Scientist: The target is inorganic diphosphatase from Labilibaculum: MTYWDILDEFIKSNKLVIDRKKGTTHPKYENMIYPVDYGFIANTKSMDGGGIDIFIGEEKEKKINGIICIADRIKNDSEIKIIYGCSEKEIEVVLYFLNNSDYMKAIFINHDNNS

The starting minibinder is: SKKEKKKLKKEYKELQKKMKKLRKLIKEVQESEDSDSEEGQELWLDLVAEYAEFAQQHMKVQELLAQ

All structures and outcomes here are computed predictions, with no experimental check.

What does W44Y+A52L+Q56H do in the binder's second helix?

Colleague: It ranks far higher and becomes the running best. Like the tryptophan, Tyr44 lies against the target's Lys22, Gly23 and Pro35, but it adds hydrogen bonds to the backbone of Gly23, Tyr34 and Pro35. Leu52 keeps the alanine's backbone hydrogen bond to the target's Asn100 and reaches Tyr96 and Phe97, aromatic rings that suit a hydrophobic partner. His56 hydrogen-bonds to Asn100's backbone, where glutamine only rested against that residue. Any of these could contribute to the gain.

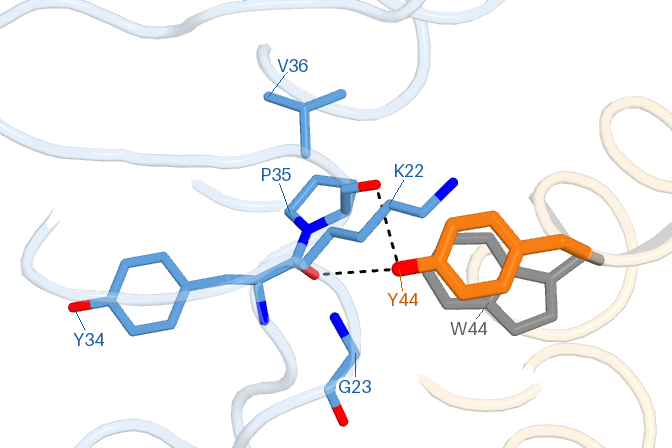
W44Y beside the target's Lys22, Gly23, Tyr34 and Pro35, with the old side chain gray, the new one orange and target residues blue. Throughout, dashed lines are the polar contacts of just the one model drawn; the text goes by what most predictions agree on, which may be fewer bonds.

Scientist: With those edits carried forward, how does R23Q+M59N fare?

Colleague: It ranks much lower, and the binder can't be placed reliably. In the running best, its Arg23, on the first helix, only grazes the target's Thr25, Glu30 and Ile33, while Met59 rests against Asn100 and Ser101. A shorter, polar asparagine may lose that fit, but the edits can't be separated.

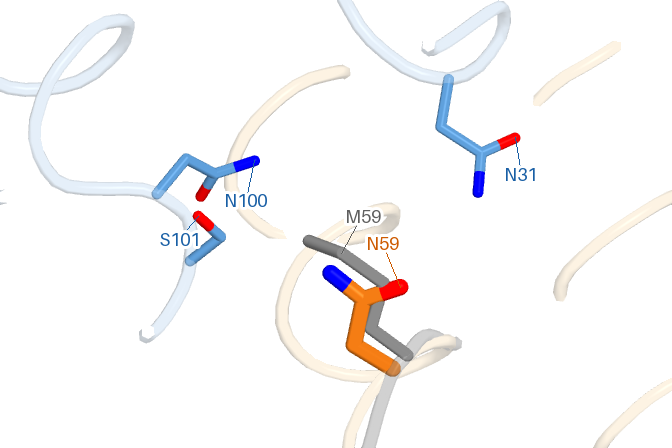
M59N, laid onto the earlier pose, near the target's Asn31, Asn100 and Ser101.

Scientist: And R23M+E42D+Q62E?

Colleague: That is predicted to impair binding. The binder's Met23 settles against the target's Ile33, but Asp42 trades glutamate's salt bridge with the target's Lys89 for a backbone hydrogen bond. Binder position 62 makes no lasting contact either way. The lost charge pair may outweigh the new hydrophobic contact.

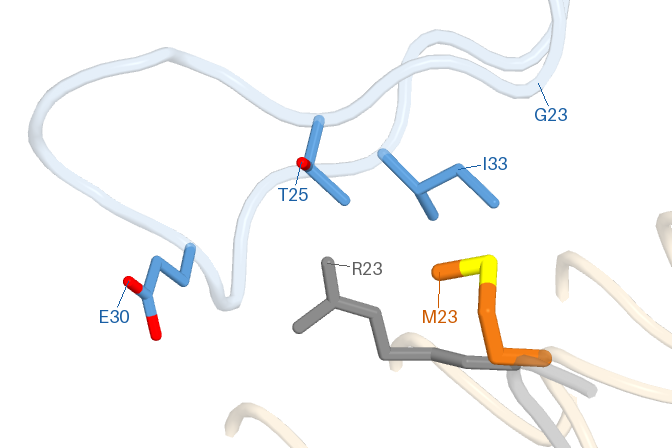
R23M beside the target's Thr25, Glu30 and Ile33.

Scientist: What about E42R+Y44E+L52F?

Colleague: The design ranks far lower, with no dependable bound arrangement. Arginine at 42 would bring a positive charge toward the target's Lys89, glutamate at 44 removes the ring lying on the target's loops, and phenylalanine at 52 might crowd its Tyr96 and Phe97. Each is a plausible cause.

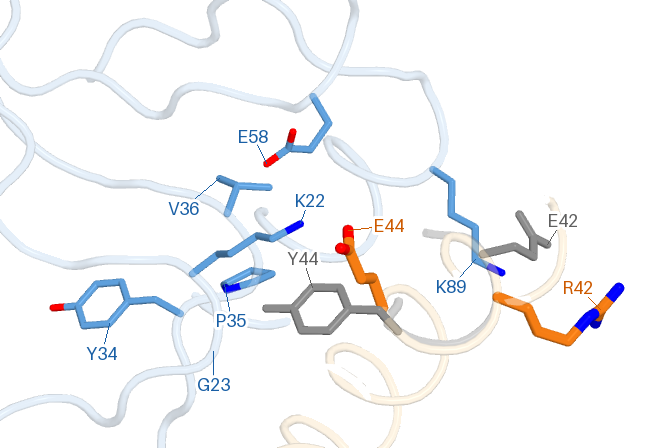
Y44E and E42R, laid onto the earlier pose, with the target's Lys22, Pro35 and Lys89.

Scientist: How does M19R+R23H+M59D compare?

Colleague: Much lower too, and its position on the target is uncertain. The binder's Met19 had lain against the target's Asn31, and Met59 against Asn100 and Ser101. Charged groups are costly to shield from water, so they may suit those places poorly, though the histidine could also matter.

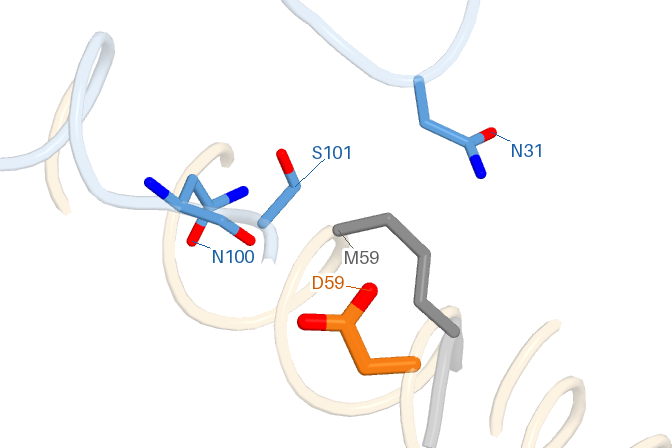
M59D, laid onto the earlier pose, near the target's Asn31, Asn100 and Ser101.

Scientist: What happens with E28K+Q41R+E53A?

Colleague: Predicted binding is greatly impaired, and no trustworthy complex emerges. The binder's Glu28 had no regular partner, Gln41 hydrogen-bonded to the target's Lys22 and touched Glu58, and Glu53 hydrogen-bonded to the target's Tyr96. Alanine can't keep that last bond. All three edits also make the binder more positive, so the cause stays open.

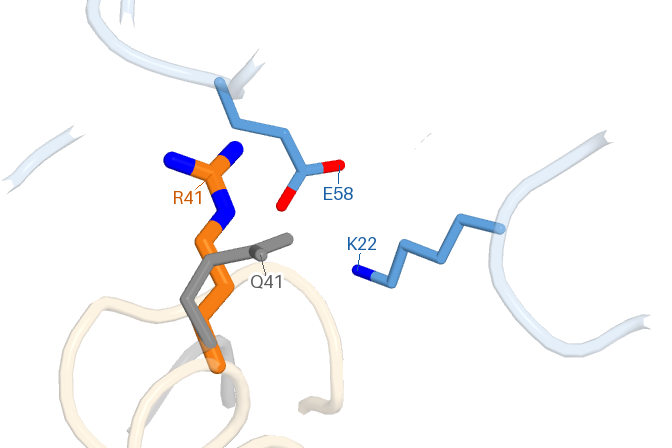
Q41R with the target's Lys22 and Glu58.

Scientist: And Q30E+V48Y?

Colleague: This pair ranks far lower and leaves the placement unresolved. The binder's Gln30 hydrogen-bonded to the backbone of the target's Lys22, and glutamate lacks its amide donor. Binder Val48 sat against the target's Pro35, where a tyrosine may simply be too large.

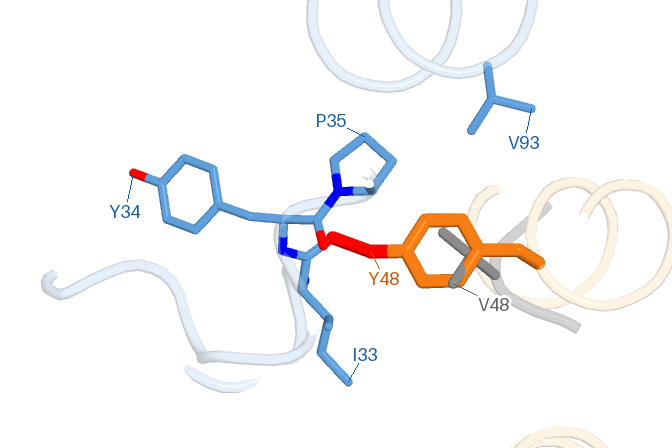
V48Y among the target's Ile33, Tyr34, Pro35 and Val93.

Scientist: What does Q41R+A49Y give?

Colleague: It ranks higher, and both edits join the running best. The binder's Ala49 scarcely reached the target's Val93 and Tyr96, whereas Tyr49 lies against Tyr96, plausibly covering more of that helix. Arg41 stays against the target's Glu58 but loses the hydrogen bond to Lys22. Its own share is unclear, but arginine here evidently can be accommodated.

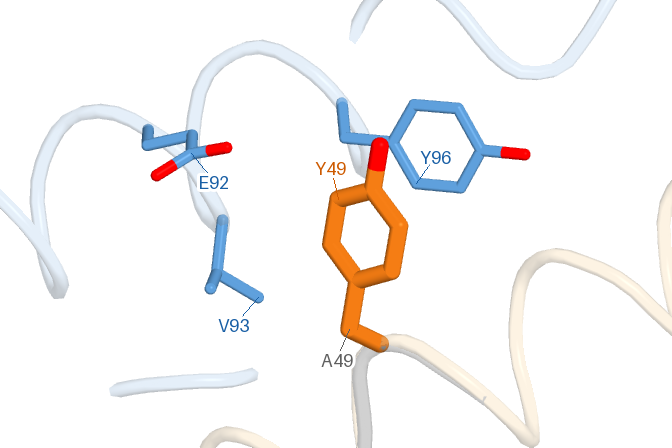
A49Y beside the target's Glu92, Val93 and Tyr96.

Scientist: From there, E42D+H58Q?

Colleague: The ranking is essentially unchanged, so neither is kept. The binder's Glu42 now only brushes the target's Lys89, and Asp42 forms a salt bridge with it. Gln58 loses the histidine's faint contact with the target's Asn31. The effects may cancel, or both may be small.

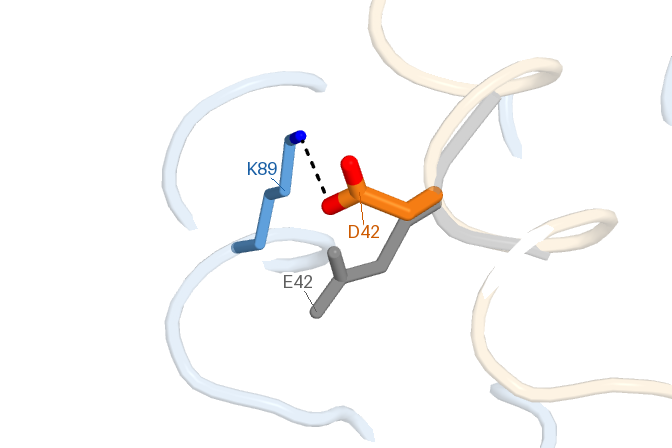
E42D next to the target's Lys89.

Scientist: How about R23N+L52I?

Colleague: It falls far lower, without a credible docking position. In the running best, the binder's Arg23 hydrogen-bonds to the backbone of the target's Glu30, which asparagine may be too short to reach. Isoleucine branches closer to the backbone than leucine, so it could fit differently against the target's Tyr96 and Phe97.

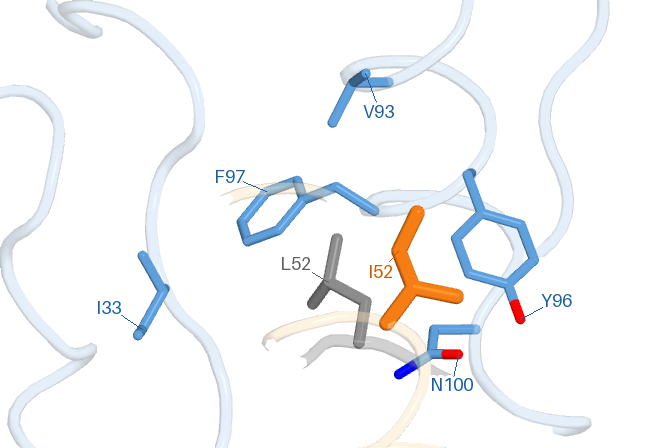
L52I, laid onto the earlier pose, near the target's Tyr96, Phe97 and Asn100.

Scientist: What comes of V48A+A55G?

Colleague: A large drop in rank, again with an uncertain placement. The binder's Val48 nestles among the target's Ile33, Pro35 and Val93, while Ala55 only skims Asn31 and Asn100. Shrinking the valine probably leaves a hydrophobic gap, although glycine can also loosen a helix.

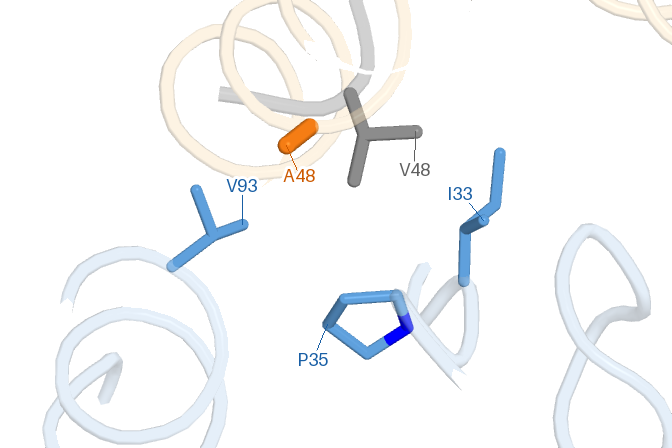
V48A, laid onto the earlier pose, among the target's Ile33, Pro35 and Val93.

Scientist: And Q30S+Y49S+H58N?

Colleague: These are predicted to impair binding. The binder's Ser30 loses the hydrogen bond to the backbone of the target's Lys22, and Ser49 hardly reaches Tyr96, where the tyrosine fitted closely. Asn58 remains marginal, like the histidine. The serines seem too short to replace what they remove.

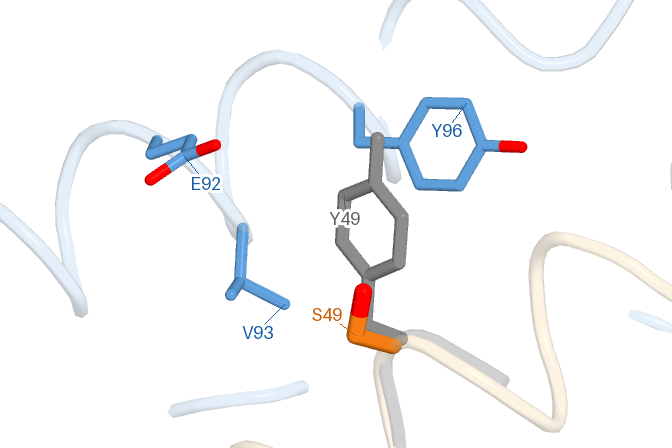
Y49S beside the target's Val93 and Tyr96.

Scientist: What about Y44W+Y49T?

Colleague: That ranks much lower, with no well-defined complex. Tryptophan lacks the hydroxyl that likely supports binder Tyr44's hydrogen bonds to the target backbone, and threonine can't offer the target's Tyr96 a broad ring. The result fits both tyrosines being useful, without isolating either.

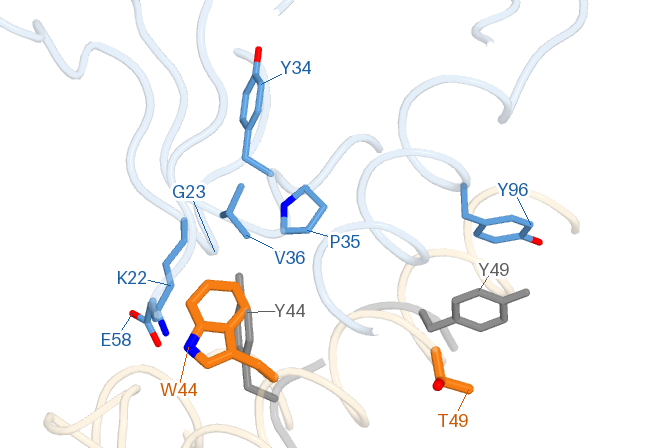
Y44W and Y49T, laid onto the earlier pose, with the target's Gly23, Pro35 and Tyr96.

Scientist: How does E42D+A55G fare?

Colleague: It ranks higher and becomes the running best. The binder's Asp42 forms the salt bridge to the target's Lys89, and Gly55 only grazes Asn31. Elsewhere, binder Leu52 gains contact with the target's Met32 and Ile33, and binder Ile26 with Ile33. Removing a methyl group may let that loop sit closer. Both edits appeared earlier in unsuccessful combinations, so their value seems to depend on context, and the earlier loss with V48A now points more toward the valine.

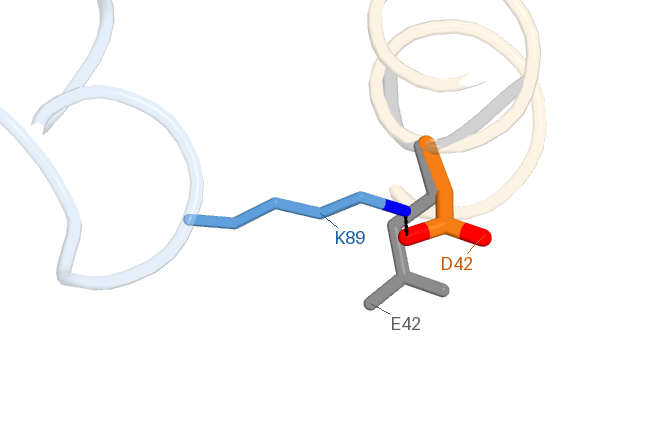
E42D with the target's Lys89.

Scientist: With that pair in place, what does D42H+L52Y do?

Colleague: It is predicted to impair binding severely. The binder's His42 loses the salt bridge to the target's Lys89. Tyr52 still meets the target's Tyr96 and Phe97, adding Val93 and a hydrogen bond to Ile33's backbone, but gives up Met32 and the backbone bond to Asn100. Binder Ile26 also leaves Ile33, suggesting that the larger ring shifts the fit.

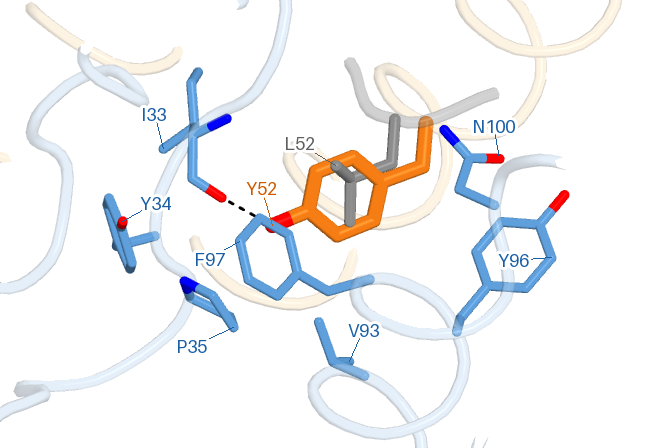
L52Y among the target's Ile33, Val93, Tyr96, Phe97 and Asn100.

Scientist: And Y44E+F54H+H56Q?

Colleague: Far lower in rank. The binder's Glu44 gains a salt bridge to the target's Lys22 but loses the tyrosine's backbone hydrogen bonds and its contact with Gly23 and Pro35. Gln56 swaps the bond to the target's Asn100 backbone for one to Tyr96, and binder position 54 stays out of contact. Asp42's salt bridge also disappears. The new charge pair seems a poor substitute for a well-fitted ring.

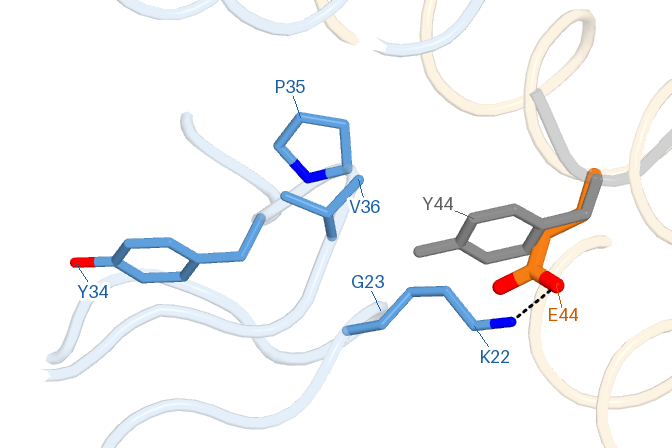
Y44E beside the target's Lys22, Gly23, Tyr34 and Pro35.

Scientist: What happens with I26V+G55Y?

Colleague: The design ranks lower. The binder's shorter Val26 scarcely reaches the target's Ile33. Tyr55 adds contacts with the target's Asn31, Met32 and Asn100, but binder Leu52 loses Met32 and Ile33. Bulk at 55 may hold that loop away, so added contacts needn't mean a better fit.

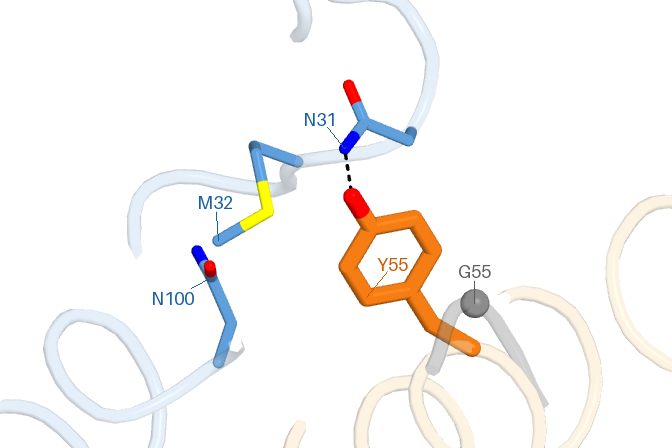
G55Y beside the target's Asn31, Met32 and Asn100.

Scientist: How about R23Y+H58K?

Colleague: It ranks about level, and the running best stands. The binder's Tyr23 rests on the target's Thr25 and Ile33, where arginine only brushed Thr25. Lys58 gains a salt bridge to the target's Glu30 and a hydrogen bond to Asn31, where histidine had no lasting partner. However, binder Asp42 loses its bridge to Lys89, which may offset those gains.

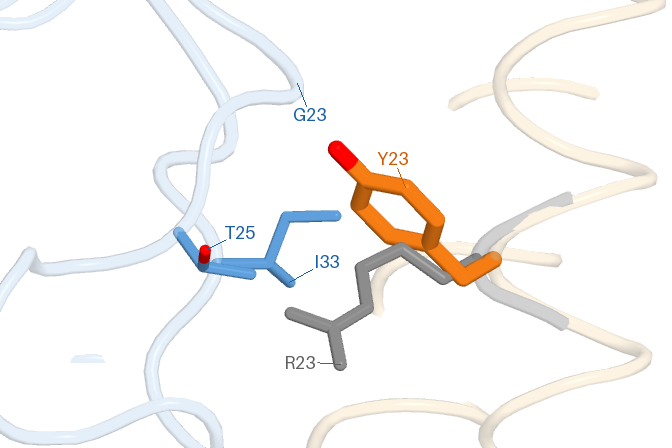
R23Y with the target's Gly23, Thr25 and Ile33.

Scientist: And R41F+L45P+M59Q?

Colleague: Predicted binding suffers greatly. The binder's Phe41 loses the target's Glu58, and Gln59 leaves Ser101 and Tyr103. Pro45 keeps only Lys89 of the leucine's partners, losing the target's Glu90 and Val93. Proline tends to distort helices, which could explain why binder Asp42 loses its salt bridge and Tyr44 part of its hold.

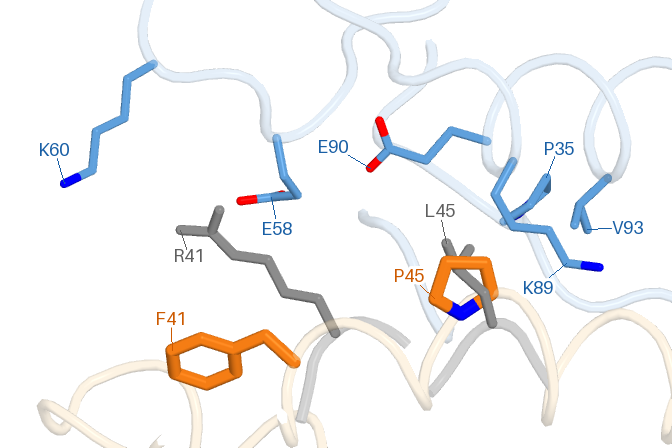
L45P and R41F with the target's Glu58, Lys89, Glu90 and Val93.

Scientist: Which design is best overall?

Colleague: The one carrying Q41R+E42D+W44Y+A49Y+A52L+A55G+Q56H. It ranks far higher than the start, and its interface is predicted with confidence: SKKEKKKLKKEYKELQKKMKKLRKLIKEVQESEDSDSEEGRDLYLDLVYEYLEFGHQHMKVQELLAQ

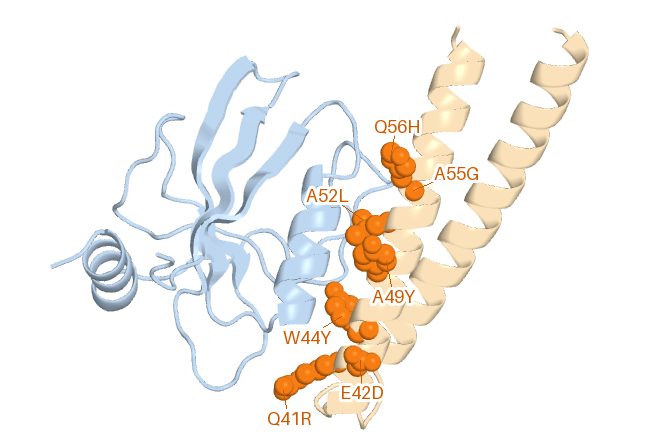
The whole final complex, target pale blue and binder pale orange, with side chains that differ from the start as orange spheres.

Scientist: So what does this target want from a binder?

Colleague: The predictions favor an interface carried mainly by the second helix, with the caveat that every trial combined edits. They favor tyrosine at binder position 44, covering the target's Pro35 and hydrogen-bonding to loop backbone. The hydrophobic center uses Leu45 against the target's Val93, Val48 against Ile33 and Pro35, Tyr49 against Tyr96, and Leu52 between the Met32 loop and Phe97. The binder's Ile26 and Tyr51 also cover Ile33, and little bulk at 55 seems to leave that loop room.

Around the center, they favor acidic side chains at 42 and 46 facing the target's Lys89, Gln30 and His56 bonding to the backbone of its Lys22 and Asn100 respectively, and Met59 against its Ser101 and Tyr103. They argue against proline at 45, resizing Val48, aromatic rings at 52 or 55, polar replacements for Met59, and trading either added tyrosine for a small or charged side chain.